# Substitutions in a minibinder against a RidA family protein

The target is a RidA family protein from Acetobacteraceae.

Target sequence: MISGTFAPAAIEHRAPLNRPREVRVRRVTGFDRSRNGFSRRLSDQCRQALRNGADSLATAGLSMQDVVRVVYLVRDADAFPACFPFLRDAFGEARPAATLRFVDGFDVDGMQIELELFARAGVSEPDRGTRLRDD

Starting binder: PSDRNDRYVTITFHQEGGKARIRMTVVGDEAEESEEERRRRREEARSLLKLAIEFAAFFLGEDEEERRRRRR

Backbone model:
């Protein structure tokens, strides 16, 4: 049984036997259940979003090191560099592809950052001729 | 949908053949504007590009302090 903390967790796509599972976690925000809302600072929201994303991936047996691409939607470009240490810590040795979009705002008051994570499972399984197609 | 102030930078980083590759696209709306407004938009575009470069450098394994130390 899988349950998400807020938005629905990643939806498992059709996965052919000889192809790695693709997991997409959408609408990852910095919502903090302990405060029932969003931190005032972008960097605190980013840190919470990374934790929330990691929790969602964990329900699928994955970690942030399995992430191959991230889309960052950020409202305040000037504040975004304060997030860099948290991003580095969260992804560790991973070097996911990144798409940065600086937007004017979000539909939710106080929200300053949103992530979408793309992860691939199955790379740690014994090699069965898996060919990772980059598309 | 979005207003005239919609600006964005699209930067894609990925690994190919053991190298990090970076693709950057900077998009901004330019309407009729005065010389002062044009100067302001150029400064904003430079700031976004600088941020994109800093982000890319951070994910290529070099942080800002290490880079600064190496140059000084």
């Amino acid at each position: 049984m899988i349950s998400g903390t807020f938005a629905p967790a990643a939806i498992e796509h059709r996965a052919p036997l000889n192809r790695p599972r693709e997991v997409r976690v959408r609408r990852v925000t910095g919502f903090d259940r302990s405060r029932n809302g969003f931190s005032r600072r972008l960097s605190d929201q980013c840190r919470q979003a990374l934790r929330n994303g990691a929790d969602s991936l964990a329900t699928a047996g994955l970690s942030m090191q399995d992430v191959v691409r991230v889309v960052y939607l950020v409202r305040d470009a000037d504040a975004f560099p304060a997030c860099f240490p948290f991003l580095r810590d969260a992804f560790g040795e991973a070097r996911p592809a990144a798409t940065l979009r600086f937007v004017d705002g979000f539909d939710v008051d106080g929200m300053q950052i949103e992530l979408e994570l793309f992860a691939r499972a199955g790379v740690s399984e014994p090699d069965r001729g898996t060919r990772l197609r980059d598309d | 949908p979005s207003d005239r102030n919609d600006r964005y930078v699209t930067i894609t980083f990925h690994q190919e053949g053991g190298k990090a590759r970076i693709r950057m696209t900077v998009v901004g709306d330019e309407a009729e504007e005065s010389e002062e407004e044009r100067r302001r938009r150029r400064e904003e575009a430079r700031s976004l590009l600088k941020l994109a470069i800093e982000f890319a450098a951070f994910f290529l394994g070099e942080d800002e302090e290490e880079r600064r130390r190496r140059r000084r």

Nothing here is measured in a lab: structures and outcomes alike are computed predictions.

## 1. p.Phe13Val

Binder Phe13, in the first strand, rests against target Ala98. For the p.Phe13Val variant, predicted binding improves, and the substitution is kept.

Val13 and Ile11 now form backbone hydrogen bonds with target Ala98 and Leu100, respectively, and binder His14 meets target Ala97. The smaller, strand-favoring valine probably lets the binder and target strands pair.

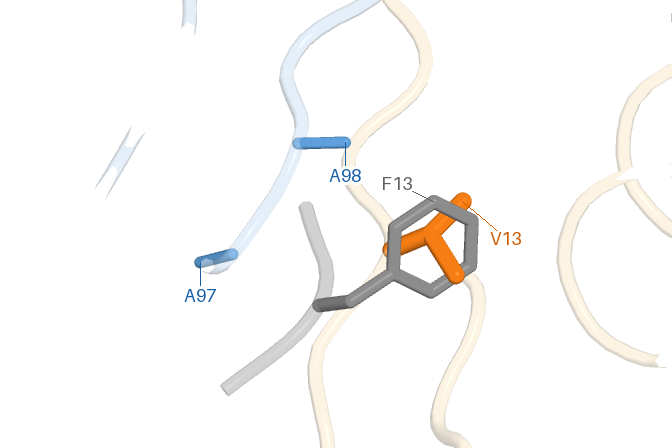
p.Phe13Val beside target Ala97 and Ala98, with the old side chain gray, the new one orange and target residues blue. Each close-up shows one of several predicted models, with close polar atoms joined by dashes; only those that persist from model to model count as bonds in the text.

## 2. p.Asp3Glu and p.Leu51Lys

Binder loop residue Asp3 has no lasting target contact, while helix residue Leu51 touches target Ala77, Pro81 and Phe102. Predicted binding after both substitutions is weaker, and they are dropped.

The variant cannot be placed reliably. A charge on that nonpolar patch is a plausible cause, though neither substitution is tested alone.

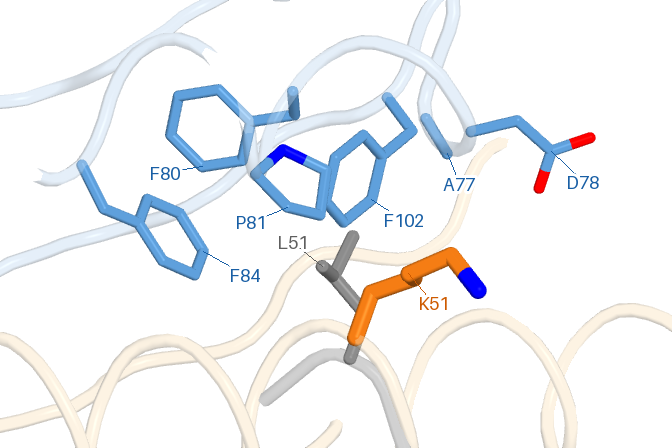
p.Leu51Lys with target Ala77, Phe80, Pro81 and Phe102.

## 3. p.Ser2Pro

The binder is altered by p.Ser2Pro, at a loop position with no regular target partner. Its modelled grip stays about as it was, so serine remains.

Pro2 reaches target Leu73, Val103 and Phe106, but these added contacts bring no evident benefit.

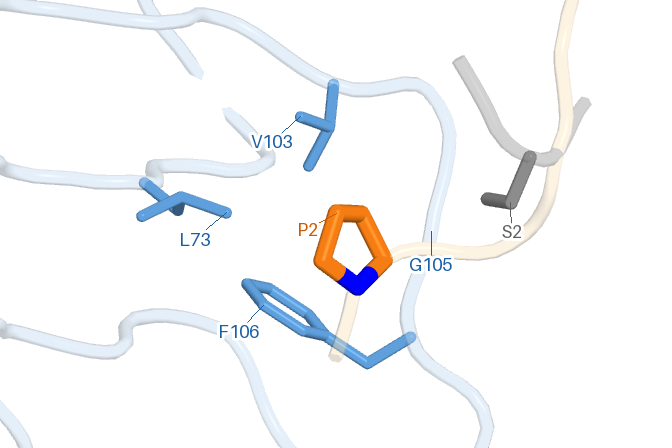
p.Ser2Pro near target Leu73, Val103 and Phe106, with the old binder overlaid on the new pose.

## 4. p.Leu60Phe

Leu60, on the binder helix, lies against target Arg95. With p.Leu60Phe, the binder is predicted to outperform the best design so far, and replaces it.

Phe60 still touches Arg95, while binder Phe59 loses contact with target Phe91 and Pro96. An aromatic ring may suit arginine's flat, charged group better than leucine does.

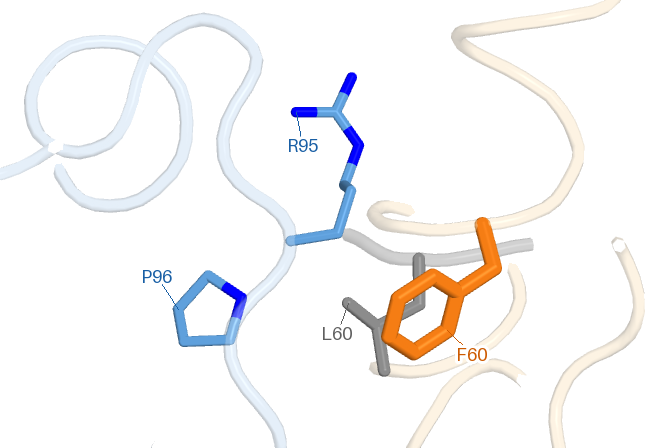
p.Leu60Phe with target Arg95 and Pro96.

## 5. p.Glu44Met and p.Phe55His

On the binder helix, Glu44 grazes target Phe102, and Phe55 sits against target Tyr72, Phe84 and Ala98. For this variant, predicted binding deteriorates sharply, and neither substitution is kept.

No dependable pose emerges. Polar histidine probably serves this hydrophobic site poorly, but Met44 may share the blame.

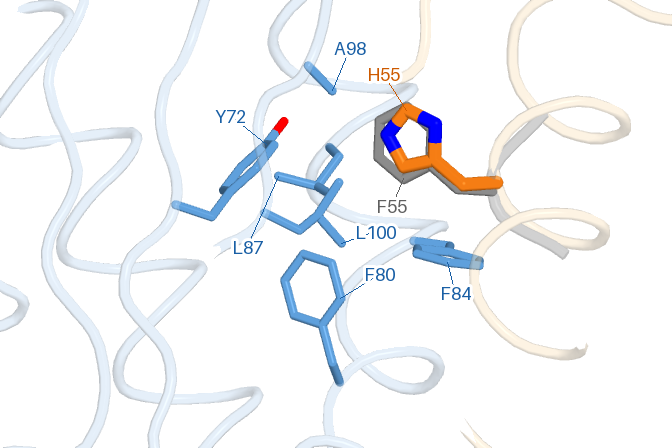
p.Phe55His among target Tyr72, Phe80, Phe84, Leu87, Ala98 and Leu100.

## 6. p.Leu51Phe

Binder Leu51 currently contacts Phe80 and Pro81 on a target helix. Computed binding after p.Leu51Phe is weaker, so leucine stays.

The ring touches target Pro81 and Phe102 but not Phe80, and binder Thr12 gains a hydrogen bond to target Thr99. The site seems to need leucine's size or shape as well as its nonpolar character.

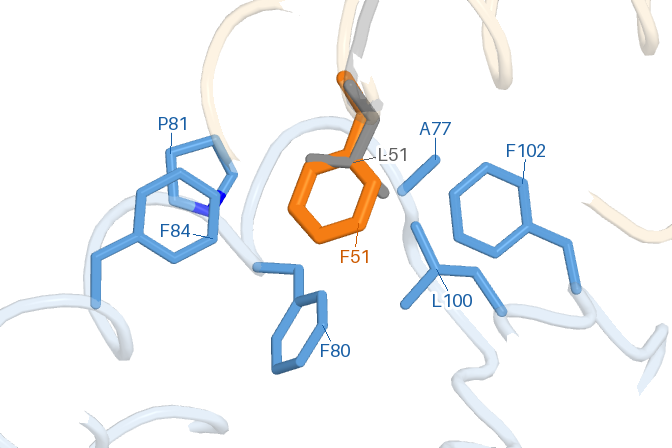
p.Leu51Phe with target Phe80, Pro81 and Phe102.

## 7. p.Leu48Phe and p.Asp63Ser

The binder helix is altered at Leu48, which touches target Leu100 and Phe102, and at Asp63, which has no stable contact. Its predicted grip loosens, and the pair is discarded.

Phe48 trades target Leu100 for Ala77 while keeping Phe102, and Ser63 finds no partner. The ring may fit less well, or losing Asp63's charge may matter.

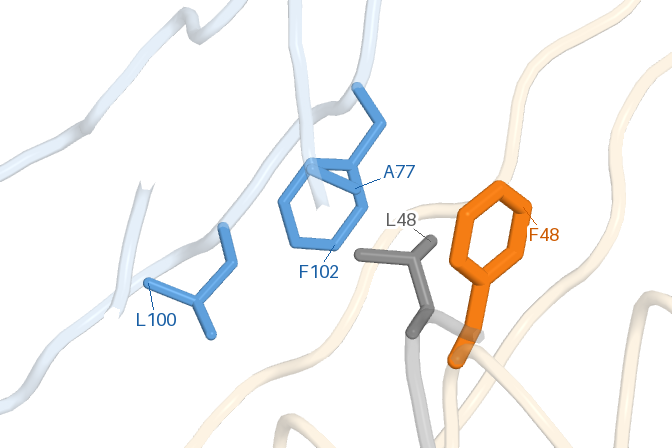
p.Leu48Phe with target Ala77, Leu100 and Phe102.

## 8. p.Thr12Asp

Thr12, in the binder's pairing strand, only brushes target Ala98 and Thr99. The p.Thr12Asp variant is expected to bind better than the best design so far, and is carried forward.

Asp12 hydrogen-bonds to Thr99, which may steady the paired strands. Elsewhere, binder Phe58 gains a backbone hydrogen bond to target Arg88, Phe59 recovers target Phe91 and Pro96, and Leu51 loses target Phe80.

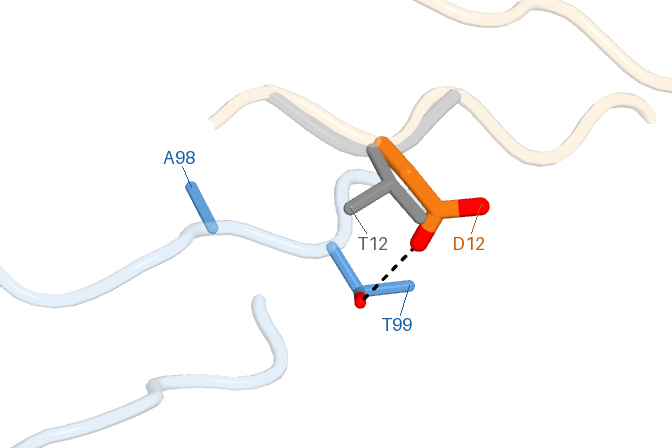
p.Thr12Asp with target Ala98 and Thr99.

## 9. p.Glu54Ala

Binder helix residue Glu54 leans on target Phe84. For the p.Glu54Ala variant, predicted binding persists essentially unchanged, and it is not adopted.

Ala54 hardly reaches Phe84, while binder Ile11 gains packing against target Leu100. The glutamate's contact appears dispensable.

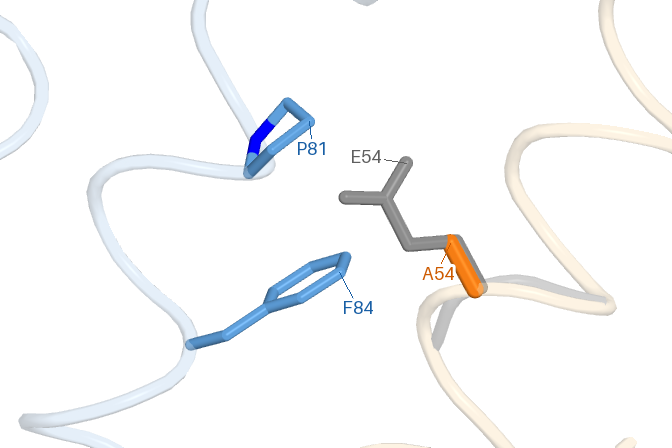
p.Glu54Ala with target Pro81 and Phe84.

## 10. p.Glu44Arg

Binder Glu44 has no persistent target contact at this stage. Modelled binding after p.Glu44Arg is about the same, so the best design so far stands.

Arg44 merely skims target Phe102, probably too lightly to matter.

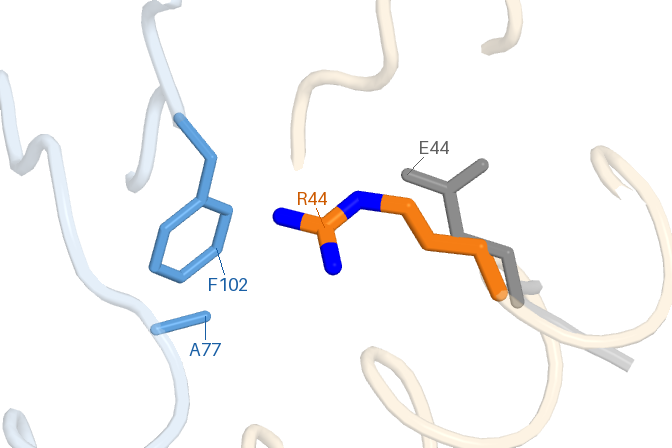
p.Glu44Arg with target Ala77 and Phe102.

## 11. p.Gln15Arg

The binder's first strand is altered at Gln15, which lightly touches target Arg95. Its predicted grip is much as before, and glutamine stays.

Arg15 puts a positive charge near that of Arg95, and binder Phe55 loses target Phe80. The contacts do not explain why this costs so little.

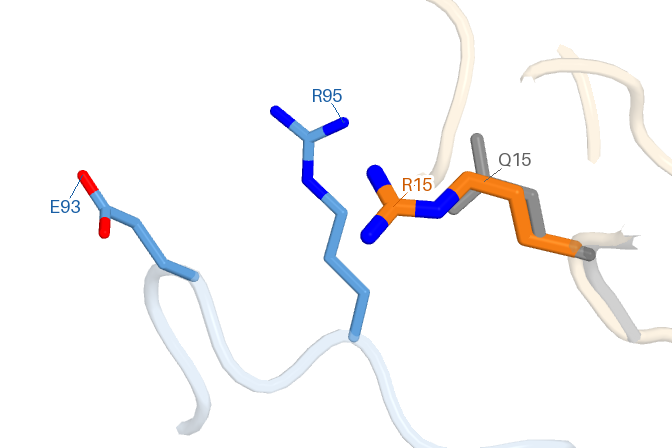
p.Gln15Arg with target Glu93 and Arg95.

## 12. p.Leu48Glu and p.Glu54Ala

On the binder helix, Leu48 contacts target Phe102 and Glu54 contacts target Phe84. Together, the substitutions give a predicted improvement on the best design so far, and both are kept.

Glu48 still lies against Phe102, Ala54 grazes Phe84, and binder Leu51 regains target Phe80. Since p.Glu54Ala alone is neutral, the gain probably comes from Glu48 or the combination. Glutamate's methylene groups may cover the ring while its charge faces water.

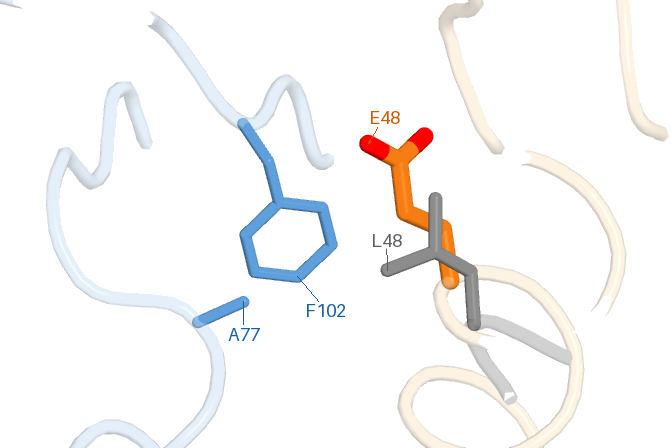
p.Leu48Glu with target Ala77 and Phe102.

## 13. p.Val13Asp and p.Glu62Ile

Binder Val13 pairs its backbone with target Ala98, and helix residue Glu62 just reaches target Arg88. For this variant, computed binding deteriorates greatly, and it is set aside.

Asp13 forms a salt bridge with target Arg95, and the binder shifts, pairing its Arg7 with target Phe102. Binder Ile11, Asp12 and His14 lose their links to the target strand. Aspartate, a poor strand former, plausibly disrupts the pairing here, though its effect is not separated from that of Ile62.

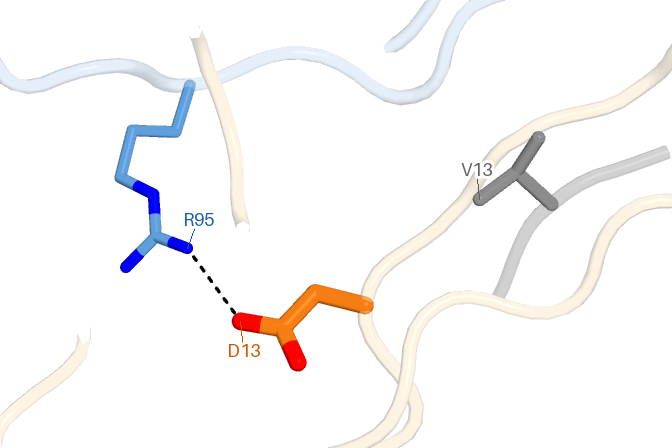
p.Val13Asp near target Arg95, with the old binder overlaid on the new pose.

## 14. p.Ala20Val, p.Glu44Arg, p.Phe58Ala and p.Glu62Gly

Binder Ala20, in the second strand, and Glu44 lack steady partners. Further along the helix, Phe58 touches target Phe84, Pro85 and Arg88, with a backbone hydrogen bond to Arg88, which binder Glu62 also brushes. Predicted binding after these substitutions is stronger, and all four are kept.

Arg44 hydrogen-bonds to the backbone of target Phe102 and forms a salt bridge with target Asp104. Ala58 retains only Phe84, while Val20 and Gly62 have no stable contacts. The arginine's bonds may help, but p.Glu44Arg alone is neutral in variant 10, so no single substitution earns the credit.

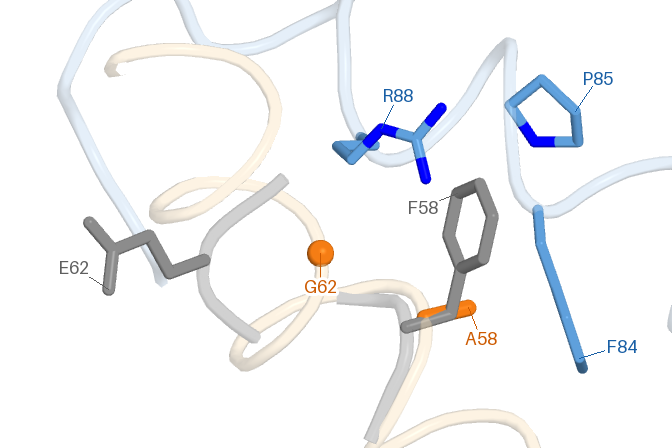
p.Phe58Ala and p.Glu62Gly with target Phe84, Pro85 and Arg88.

## 15. p.Pro1Asp and p.Arg67Glu

The binder is altered at terminal Pro1, which skims target Phe106 and Asp107, and at helix residue Arg67, which has no lasting contact. Its expected grip is about the same, and neither substitution is retained.

Neither new residue engages the target, which probably explains the tolerance.

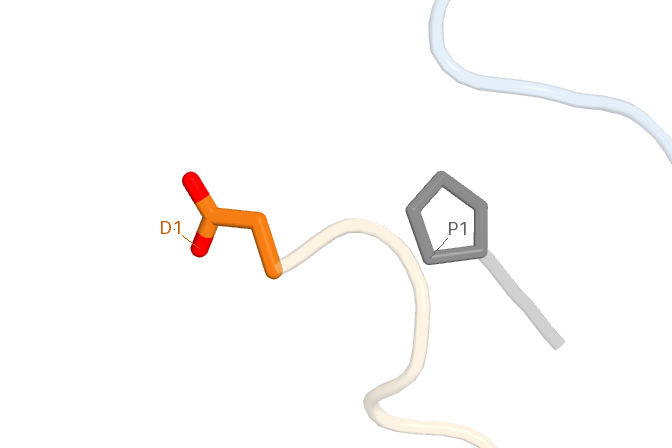
p.Pro1Asp, with the old binder overlaid on the new pose and no target residue near enough to draw.

## 16. p.Tyr8Asp, p.Ile11Thr, p.Glu48Phe and p.Phe59Leu

In the binder strand, Tyr8 touches target Arg101 and Ile11 pairs with target Leu100. In the helix, Glu48 meets target Phe102, while Phe59 contacts target Leu87, Arg88, Phe91, Arg95 and Pro96, with a backbone hydrogen bond to Arg95. This variant is predicted to be a far poorer binder than the best design so far, and is dropped.

The pose moves. Asp8 loses Arg101, Thr11 keeps its pairing, and Phe48 adds target Ala77. Leu59 touches target Phe84, Leu87 and Arg88 but no longer reaches Phe91 or the adjoining loop. Binder Thr10 gains a hydrogen bond to Arg101, while binder Arg44 loses both its bonds. Lost aromatic packing may contribute, but the causes cannot be separated.

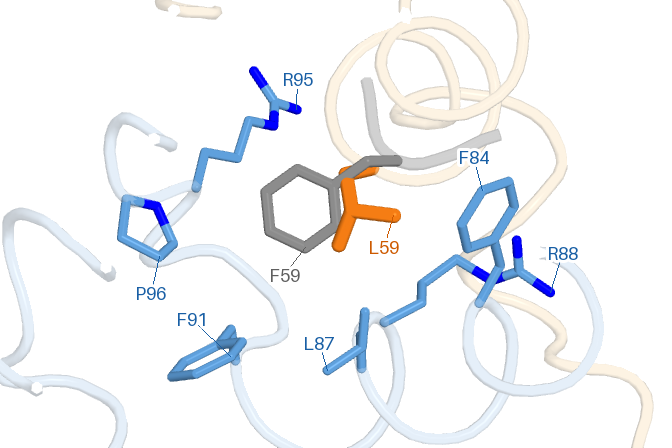
p.Phe59Leu with target Phe84, Leu87, Arg88, Phe91, Arg95 and Pro96.

## The best design and what the target favors

Variant 14 is the best overall, with a confidently modelled interface and far better predicted binding than the start. It carries p.Thr12Asp, p.Phe13Val, p.Ala20Val, p.Glu44Arg, p.Leu48Glu, p.Glu54Ala, p.Phe58Ala, p.Leu60Phe and p.Glu62Gly.

Final binder: PSDRNDRYVTIDVHQEGGKVRIRMTVVGDEAEESEEERRRRRERARSELKLAIAFAAAFFGGDEEERRRRRR

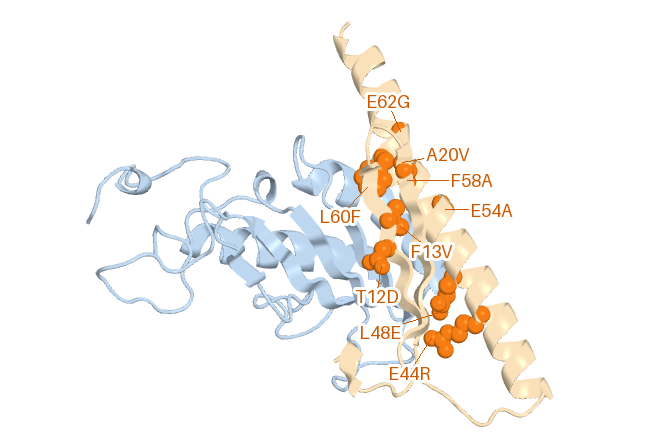
The final complex, with the target pale blue, the binder pale orange and side chains that differ from the start as orange spheres.

The predictions favor a binder strand paired with target Ala97 to Arg101. Binder Ile11 and a compact Val13 supply backbone hydrogen bonds, Asp12 bonds to target Thr99, and binder Tyr8, Thr10 and His14 pack alongside.

On the binder helix, they favor leucine at 51 and phenylalanine at 55 and 59 over the target's hydrophobic face, though the evidence for those rings comes from combined substitutions. Binder Phe60 and Asp63 offer target Arg95 a ring and an opposite charge. Binder Arg44 can bridge to target Asp104 in a suitable background, glutamate suits binder position 48, and alanine suffices at 54 and 58.

The predictions disfavor phenylalanine at binder positions 13 and 51. With less certainty about the cause, they also disfavor variants carrying Asp13, Phe48, Lys51, His55 or Leu59. Extra contacts at the binder's amino terminus bring no predicted gain.